Mutating an antibody against a DUF5678 domain-containing protein

The target is a bacterial DUF5678 domain-containing protein: MKLPTTNEEMEAIYNRYVKPLEGQYWGKFVAVCLDGRVLLGDDELQLFQEALHQFGSGNFVMMRVGLKAVGKIR

The starting antibody Fv, numbered sequentially along each chain: VH: EVQLVESGPGLVKPSETLSLTCTVSRFSSGIYLWTWIRQPPGKGLEWIGGIFDNGYTTYSSWAKSRVTISVDTSKNQFSLKLSSVTAADTAVYYCARAEPGTNIGDWKIALWGQGTLVTVSS VL: DIQMTQSPSSLSASVGDRVTITCQSIKSLSSNYLGWYQQKPGKAPKLLIYEASTLQSGVPSRFSGSGSGTDFTLTISSLQPEDFATYYCAGDDDFSISWTFGQGTKVEIK

This is the structural model for those sequences.
Amino acid sequence: MKLPTTNEEMEAIYNRYVKPLEGQYWGKFVAVCLDGRVLLGDDELQLFQEALHQFGSGNFVMMRVGLKAVGKIR
Amino acid sequence: EVQLVESGPGLVKPSETLSLTCTVSRFSSGIYLWTWIRQPPGKGLEWIGGIFDNGYTTYSSWAKSRVTISVDTSKNQFSLKLSSVTAADTAVYYCARAEPGTNIGDWKIALWGQGTLVTVSS
Amino acid sequence: DIQMTQSPSSLSASVGDRVTITCQSIKSLSSNYLGWYQQKPGKAPKLLIYEASTLQSGVPSRFSGSGSGTDFTLTISSLQPEDFATYYCAGDDDFSISWTFGQGTKVEIK
């Protein structure tokens, strides 16, 4: 997939990659890579640093399970 | 090994509601989508919709106005209700369990029930 | 929902033949979320391939999947007697978890 540029595209990413996690991971931070890989974490900064390491800058979005439409492109 | 079995009336009158239950031998931990697929006699497969354990539902475009899918994890069951049936709704109905493939965005329908024929007739 | 078109609708083949079935989506499947299913008469479908090219556990290696974007192919390298069945592709490209099946391809004994 490509970097989202609209709220609709961000919501689509949430619904596909994050919504299924709501039953087990509510409240976790999540990094969604443009290739579909997902990382979860309890600490936003620690997760962001891990996602930079694994996914690379500009290749993922940060979201939170249960907080739809609050994603940030990183 | 998880097994899925469809049950419900085999005959439904036009304009009434088709109601089916899928009994699952065991709901286990994991991220699964409990889904329904139908196949009219001699025709192709048609996805209807599905439900996660937490109640989140997804439906095909045609199903949104007529279909309700629900889950009761305490009874190891999920269900299908299809309103206002016509002869076009005559089909074999399959329940199935979908699971992630390579990643959480890639979903595959790996486990199927045997199917049950529902005939809509006066 | 996307639209999936399979080709051919049916074919006749002999044991040992190489069989190719294609599936075309009207919209590009940018993440290649496409599966292939086999169905024998009176039986539930069986998953063969997911994510366009990944073989499901327990499926013989004579089955392979390929393609990306709008055009996808299922290949049976050497048709066996148990492979006479109807084959369906199923795809989804709209960022929601859903499936649209192709209309099916019936593989019959020549």
């Amino acid at each position: 997939m490509k970097l989202p540029t609209t709220n609709e595209e961000m919501e689509a990413i949430y619904n596909r990659y994050v919504k299924p996690l709501e039953g087990q991971y509510w409240g976790k931070f999540v990094a969604v890579c443009l290739d579909g890989r997902v990382l979860l974490g309890d600490d936003e900064l620690q997760l962001f640093q891990e996602a930079l390491h694994q996914f690379g800058s500009g290749n993922f979005v940060m979201m939170r399970v249960g907080l739809k439409a609050v994603g940030k492109i990183r | 090994e998880v097994q899925l079995v469809e049950s419900g009336p085999g005959l439904v009158k036009p304009s009434e509601t088709l109601s089916l239950t899928c009994t699952v031998s065991r709901f286990s931990s994991g991220i699964y989508l409990w889904t329904w697929i139908r196949q009219p006699p001699g025709k192709g497969l048609e996805w209807i919709g599905g439900i996660f354990d937490n109640g989140y539902t997804t439906y095909s475009s045609w199903a949104k106005s007529r279909v309700t899918i629900s889950v009761d994890t305490s009874k190891n069951q999920f269900s299908l209700k299809l309103s206002s049936v016509t002869a076009a709704d005559t089909a074999v109905y399959y329940c199935a369990r979908a699971e992630p493939g390579t990643n959480i965005g890639d979903w595959k329908i790996a486990l199927w029930g045997q199917g049950t024929l529902v005939t809509v007739s006066s | 929902d996307i639209q999936m078109t399979q080709s051919p609708s049916s074919l006749s083949a002999s044991v040992g033949d190489r069989v190719t079935i294609t599936c075309q989506s009207i919209k590009s499947l940018s993440s290649n979320y496409l599966g292939w299913y086999q169905q024998k008469p009176g039986k539930a479908p069986k998953l063969l391939i997911y994510e366009a090219s990944t073989l499901q556990s327990g499926v013989p290696s004579r089955f392979s999947g390929s393609g990306s974007g709008t055009d996808f192919t299922l290949t049976i390298s050497s048709l066996q007697p148990e492979d006479f069945a109807t084959y369906y592709c199923a795809g989804d490209d709209d960022f929601s978890i859903s499936w649209t099946f192709g209309q099916g391809t019936k593989v019959e004994i020549k």

All structures and binding effects here come from computation, not measurement.

Q: The first candidate pairs heavy-chain Y56R with light-chain Y33E. In the starting design, our first parent, Y56 rests on target K19, while Y33 lies against target R16 and hydrogen-bonds to target Y17. What's the predicted binding verdict?

A: Very unfavorable: much weaker predicted binding, with no reliable placement on the target. Both mutations trade an aromatic ring for a charge, and arginine may repel K19, but either could be responsible.

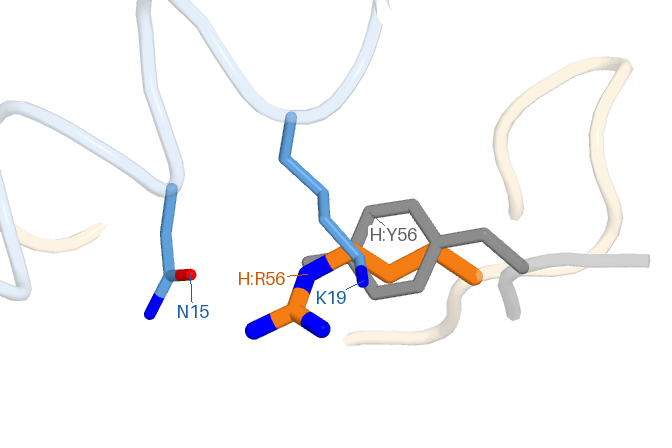
Heavy-chain Y56R near target N15 and K19, with the old side chain gray, the new one orange and target residues blue. Only one of the repeated predictions is pictured each time, with dashes for its possible hydrogen bonds; some don't hold up in repeat predictions, and the text doesn't count them.

Q: Heavy-chain G105 hydrogen-bonds through its backbone to target R16, and light-chain S30 grazes target M1. How does a candidate with heavy-chain G105S and light-chain S30T fare against the parent?

A: It is predicted to fare far worse, and its pose is uncertain. Serine may disturb a backbone shape that glycine allows, though S30T could also contribute.

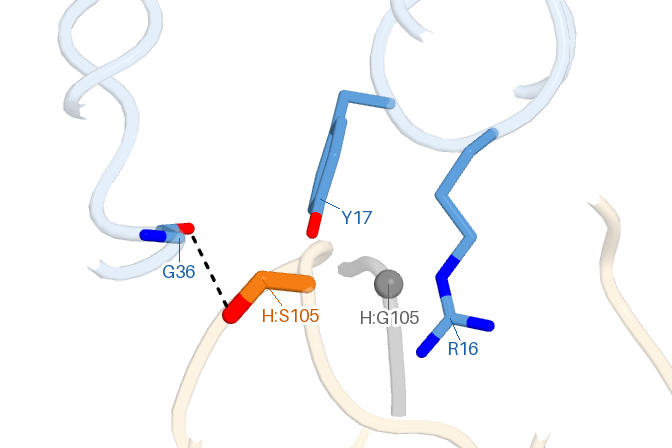
Heavy-chain G105S near target R16, Y17 and G36.

Q: Light-chain F95 sits against target A12. What's the computed binding outcome of F95D?

A: A large reduction, with no dependable pose. A short, charged side chain is probably a poor substitute for a ring covering nonpolar alanine.

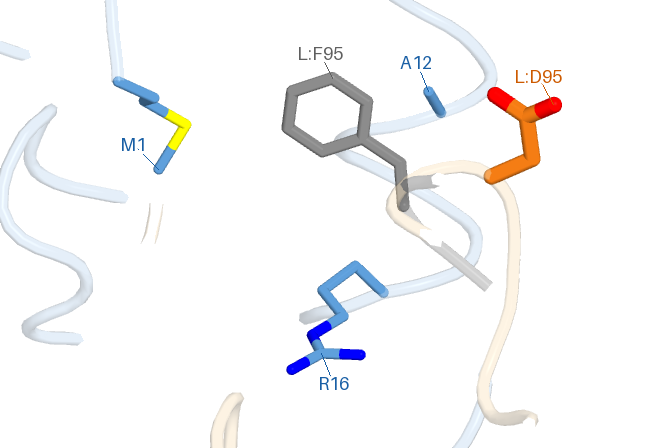
Light-chain F95D near target M1, A12 and R16.

Q: Is predicted binding better after light-chain F95W, which puts a larger ring in place of the one touching target A12?

A: No, it's worse, though the drop is smaller than with aspartate. The pose is again unresolved. Tryptophan retains aromatic character but may be too bulky here.

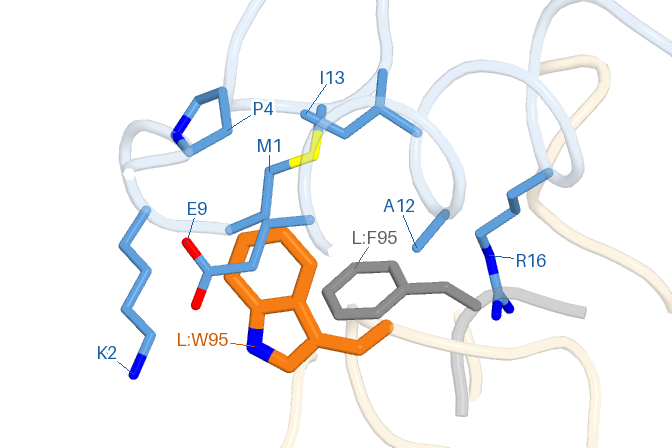
Light-chain F95W among target residues including M1, A12, I13 and R16.

Q: Light-chain D92 forms a salt bridge with target R16. Does D92F leave predicted binding increased, decreased or unchanged?

A: Greatly decreased, and no trustworthy complex emerges. Phenylalanine cannot balance the arginine's positive charge, which likely explains the loss.

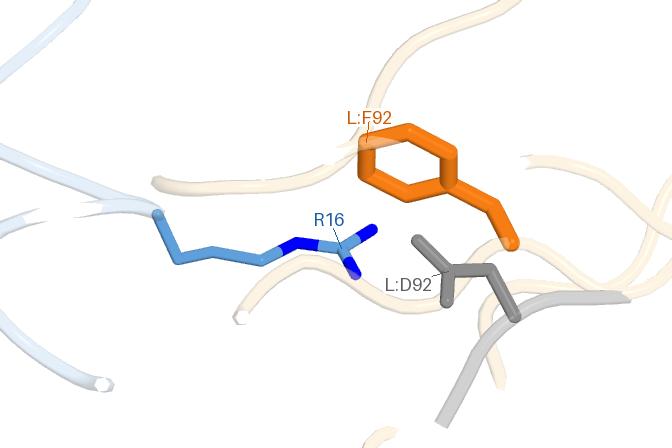
Light-chain D92F beside target R16, with the variant laid onto the parent's pose.

Q: Neither heavy-chain D106 nor light-chain D94 touches the target consistently. In predicted binding, is a candidate with heavy-chain D106I and light-chain D94E an improvement or a regression?

A: A large improvement, and it becomes the parent. I106 settles against target G36. E94 lies along target M1, hydrogen-bonds to that residue's backbone, and uses its own backbone to bond with target Y17. Isoleucine plausibly covers the surface glycine leaves open, while glutamate reaches farther than aspartate, but the credit cannot be divided.

Other contacts shift too. Heavy-chain I31 gains target L21, Q24 and Y25, while heavy-chain N103, I104 and W107 lose their packing against target G36, Y17 and P20, respectively.

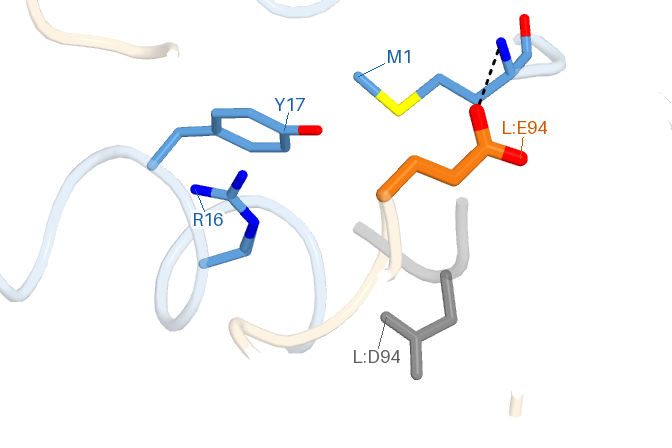
Light-chain D94E near target M1, R16 and Y17, with the old binder laid onto the new pose.

Q: In this parent, light-chain D92 still pairs with target R16. What's the predicted verdict on D92P?

A: Very unfavorable: much weaker predicted binding, without a settled pose. Proline may distort the loop, but it shares with phenylalanine the simpler problem of lacking a negative charge.

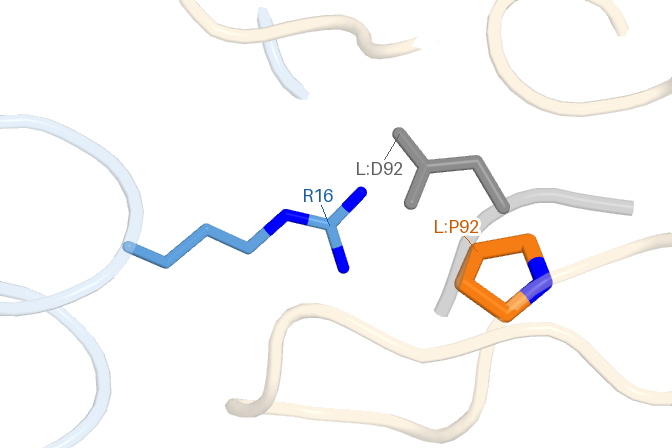
Light-chain D92P beside target R16.

Q: Heavy-chain N103 now leans on target R37 and hydrogen-bonds to the backbone of target V38. How does N103L compare with the parent?

A: It fares far worse in the prediction, which cannot place it securely. Leucine is similar in size but has no amide, so this strand of the target probably needs a polar partner.

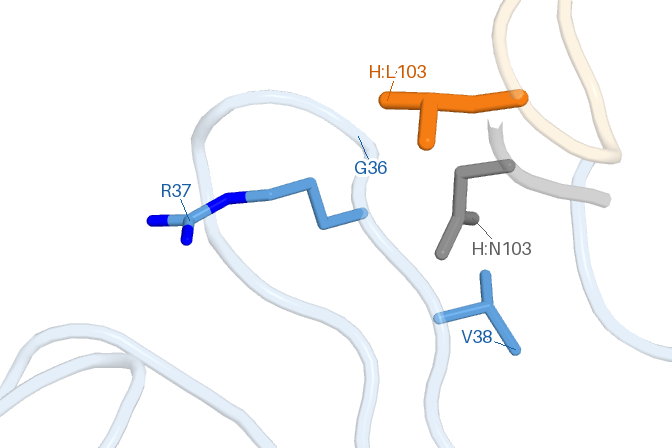
Heavy-chain N103L near target G36, R37 and V38.

Q: Light-chain S30 now brushes target D35, and light-chain I97 presses against target R16. What's the computed binding outcome of light-chain S30K together with I97Y?

A: A steep reduction, leaving the binding geometry unclear. Lysine might have been expected to suit D35, and tyrosine may crowd R16, but their separate effects are unknown.

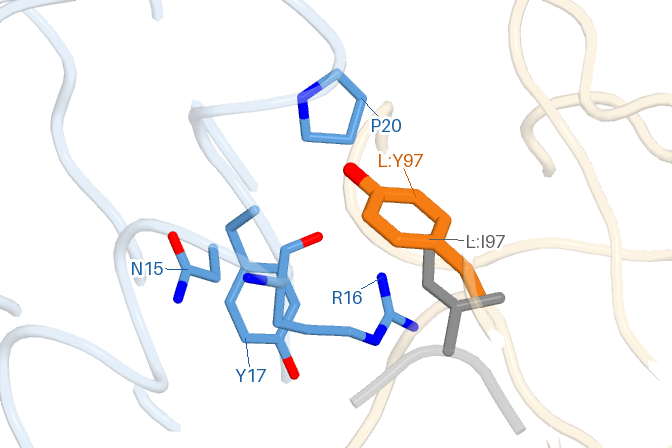
Light-chain I97Y near target N15, R16, Y17 and P20, with the variant laid onto the parent's pose.

Q: Heavy-chain Y56 spans target N15, K19 and P20 and hydrogen-bonds to the N15 backbone. Is predicted binding better after Y56N, or not?

A: No, it's far worse. N56 touches only K19, and the hydrogen bond is gone. Asparagine seems too short to replace tyrosine's broad ring and distant hydroxyl along this helix.

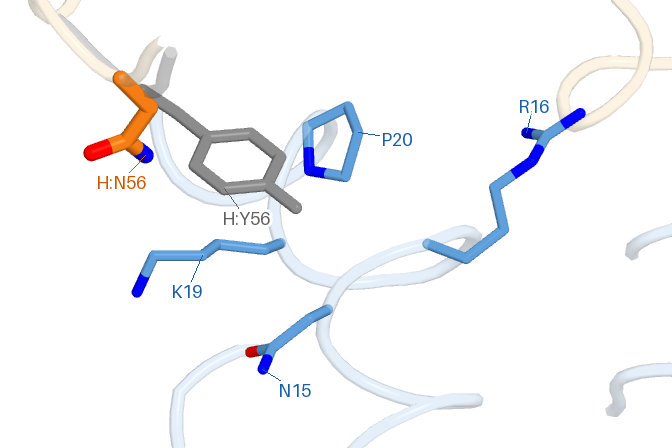
Heavy-chain Y56N near target N15, R16, K19 and P20.

Q: Light-chain F95 now rests on target M1. How would you classify predicted binding after F95Y: increased, decreased or unchanged?

A: Increased, so this candidate is the new parent. Y95 keeps the M1 contact and adds a hydrogen bond to the backbone of target K2. Tyrosine likely preserves the fit of a single ring, unlike the aspartate and tryptophan tried in the starting design, while offering a hydroxyl for bonding.

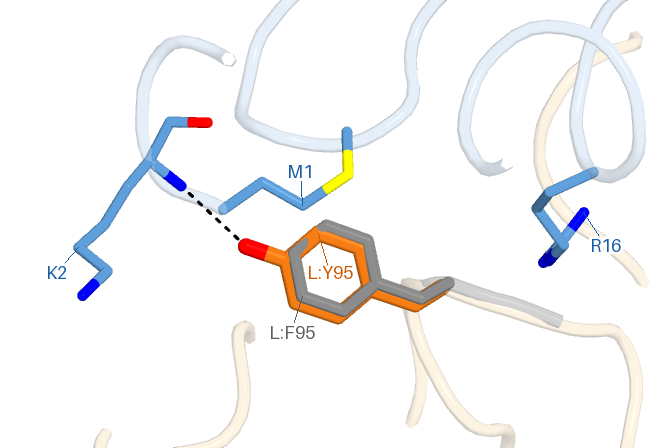
Light-chain F95Y near target M1, K2 and R16.

Q: Heavy-chain S29 only skims target Q24, and light-chain D92 holds its salt bridge to target R16. Is heavy-chain S29H with light-chain D92R a predicted improvement or regression?

A: A large regression, with no convincing pose. Facing R16 with another positive charge should be repulsive, consistent with the other D92 replacements, although S29H may add to the loss.

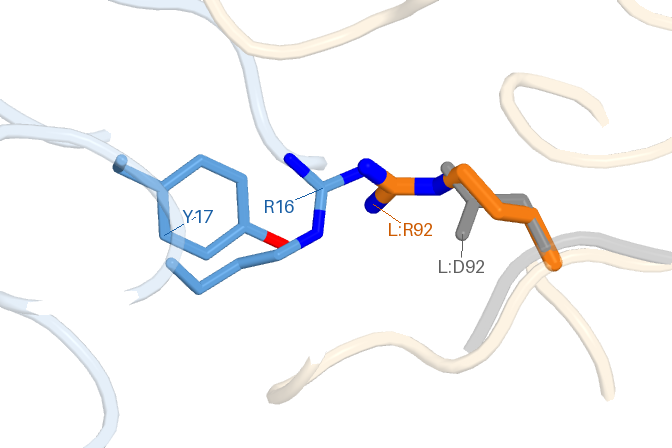
Light-chain D92R near target R16 and Y17, with the variant laid onto the parent's pose.

Q: Heavy-chain F52 lies against target P20, and heavy-chain Y56 covers target N15, K19 and P20, bonding to the N15 backbone. What's the predicted verdict on heavy-chain F52G plus Y56K?

A: Very unfavorable: much weaker predicted binding and an undetermined pose. Proline packs well against aromatic rings, and this candidate removes both of these while putting a positive charge near K19. Any of those changes could matter.

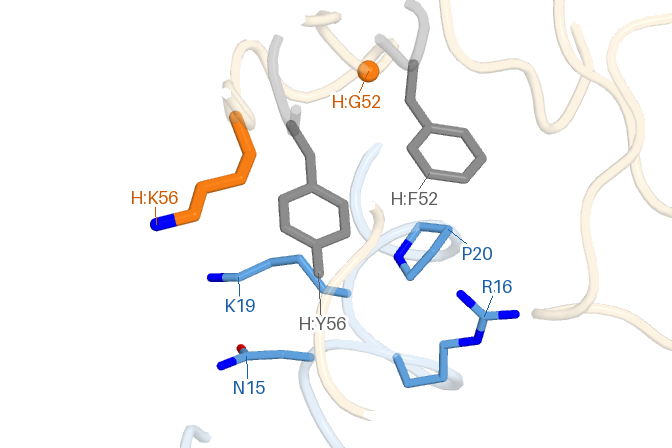
Heavy-chain Y56K and F52G near target N15, R16, K19 and P20.

Q: Heavy-chain Y56 has those same contacts, while light-chain Y95 touches target M1 and bonds to the target K2 backbone. How does heavy-chain Y56S with light-chain Y95I fare against the parent?

A: Far worse, by prediction, and the model finds no firm placement. Serine lacks tyrosine's reach, and isoleucine lacks its ring and hydroxyl. Both losses fit earlier results, but neither is isolated here.

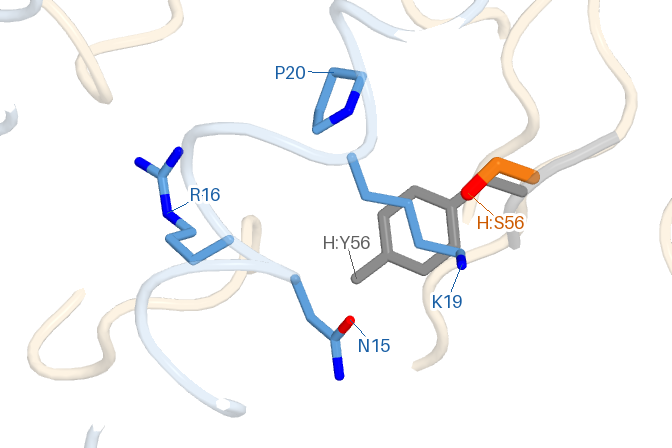
Heavy-chain Y56S near target N15, R16, K19 and P20, with the variant laid onto the parent's pose.

Q: Heavy-chain I31 nestles among target P20, L21, Q24 and Y25. What's the computed binding outcome of I31L?

A: No meaningful shift, so the parent stays. L31 keeps L21 and Y25 but loses P20 and Q24. Hydrophobic contact with the retained pair may matter more than the side chain's exact branching.

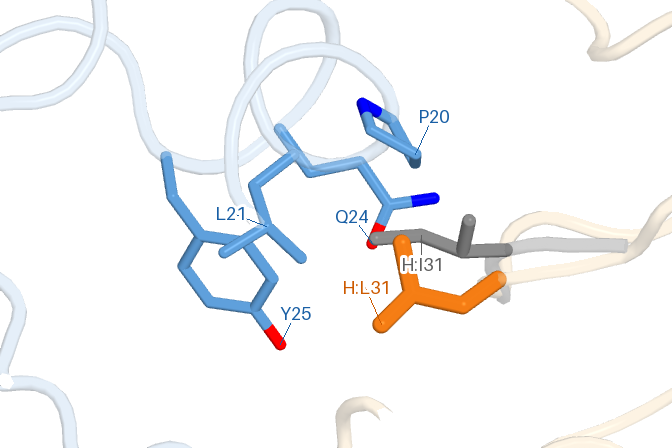
Heavy-chain I31L near target P20, L21, Q24 and Y25.

The best design carries heavy-chain D106I and light-chain D94E and F95Y. It is predicted to bind far better than the start, with moderate confidence in its modelled interface.

Its sequence: VH: EVQLVESGPGLVKPSETLSLTCTVSRFSSGIYLWTWIRQPPGKGLEWIGGIFDNGYTTYSSWAKSRVTISVDTSKNQFSLKLSSVTAADTAVYYCARAEPGTNIGIWKIALWGQGTLVTVSS VL: DIQMTQSPSSLSASVGDRVTITCQSIKSLSSNYLGWYQQKPGKAPKLLIYEASTLQSGVPSRFSGSGSGTDFTLTISSLQPEDFATYYCAGDDEYSISWTFGQGTKVEIK

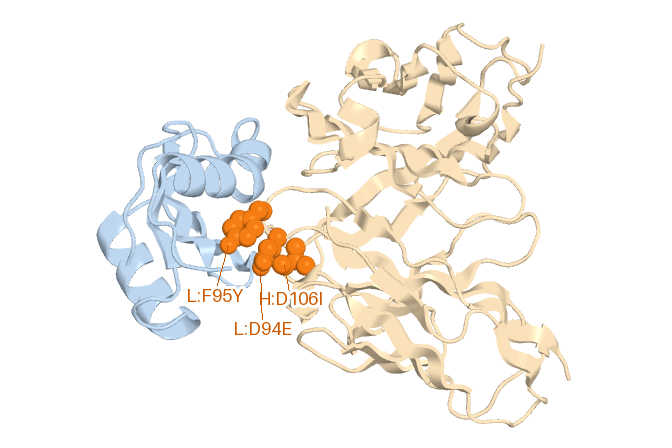
The final complex, with the target pale blue, the binder pale orange and side chains that differ from the start as orange spheres.

For this target, the predictions favor a negative charge facing target R16, supplied by light-chain D92, and a tyrosine at heavy-chain 56 spanning target N15, K19 and P20. They favor polar partners for exposed target backbone: asparagine at heavy-chain 103 for V38, and tyrosine at light-chain 95 for K2. Hydrophobic heavy-chain I106 on target G36 and long, acidic light-chain E94 at target M1 are favored as a pair. Heavy-chain 31 accepts isoleucine or leucine against target L21 and Y25.

Heavy-chain F52 and G105 and light-chain Y33 and I97 also line the interface and look worth keeping, though they were changed only alongside other mutations. The predictions argue against removing the charge at light-chain 92, shortening heavy-chain Y56, making heavy-chain 103 nonpolar, or putting a small acid or an oversized ring at light-chain 95.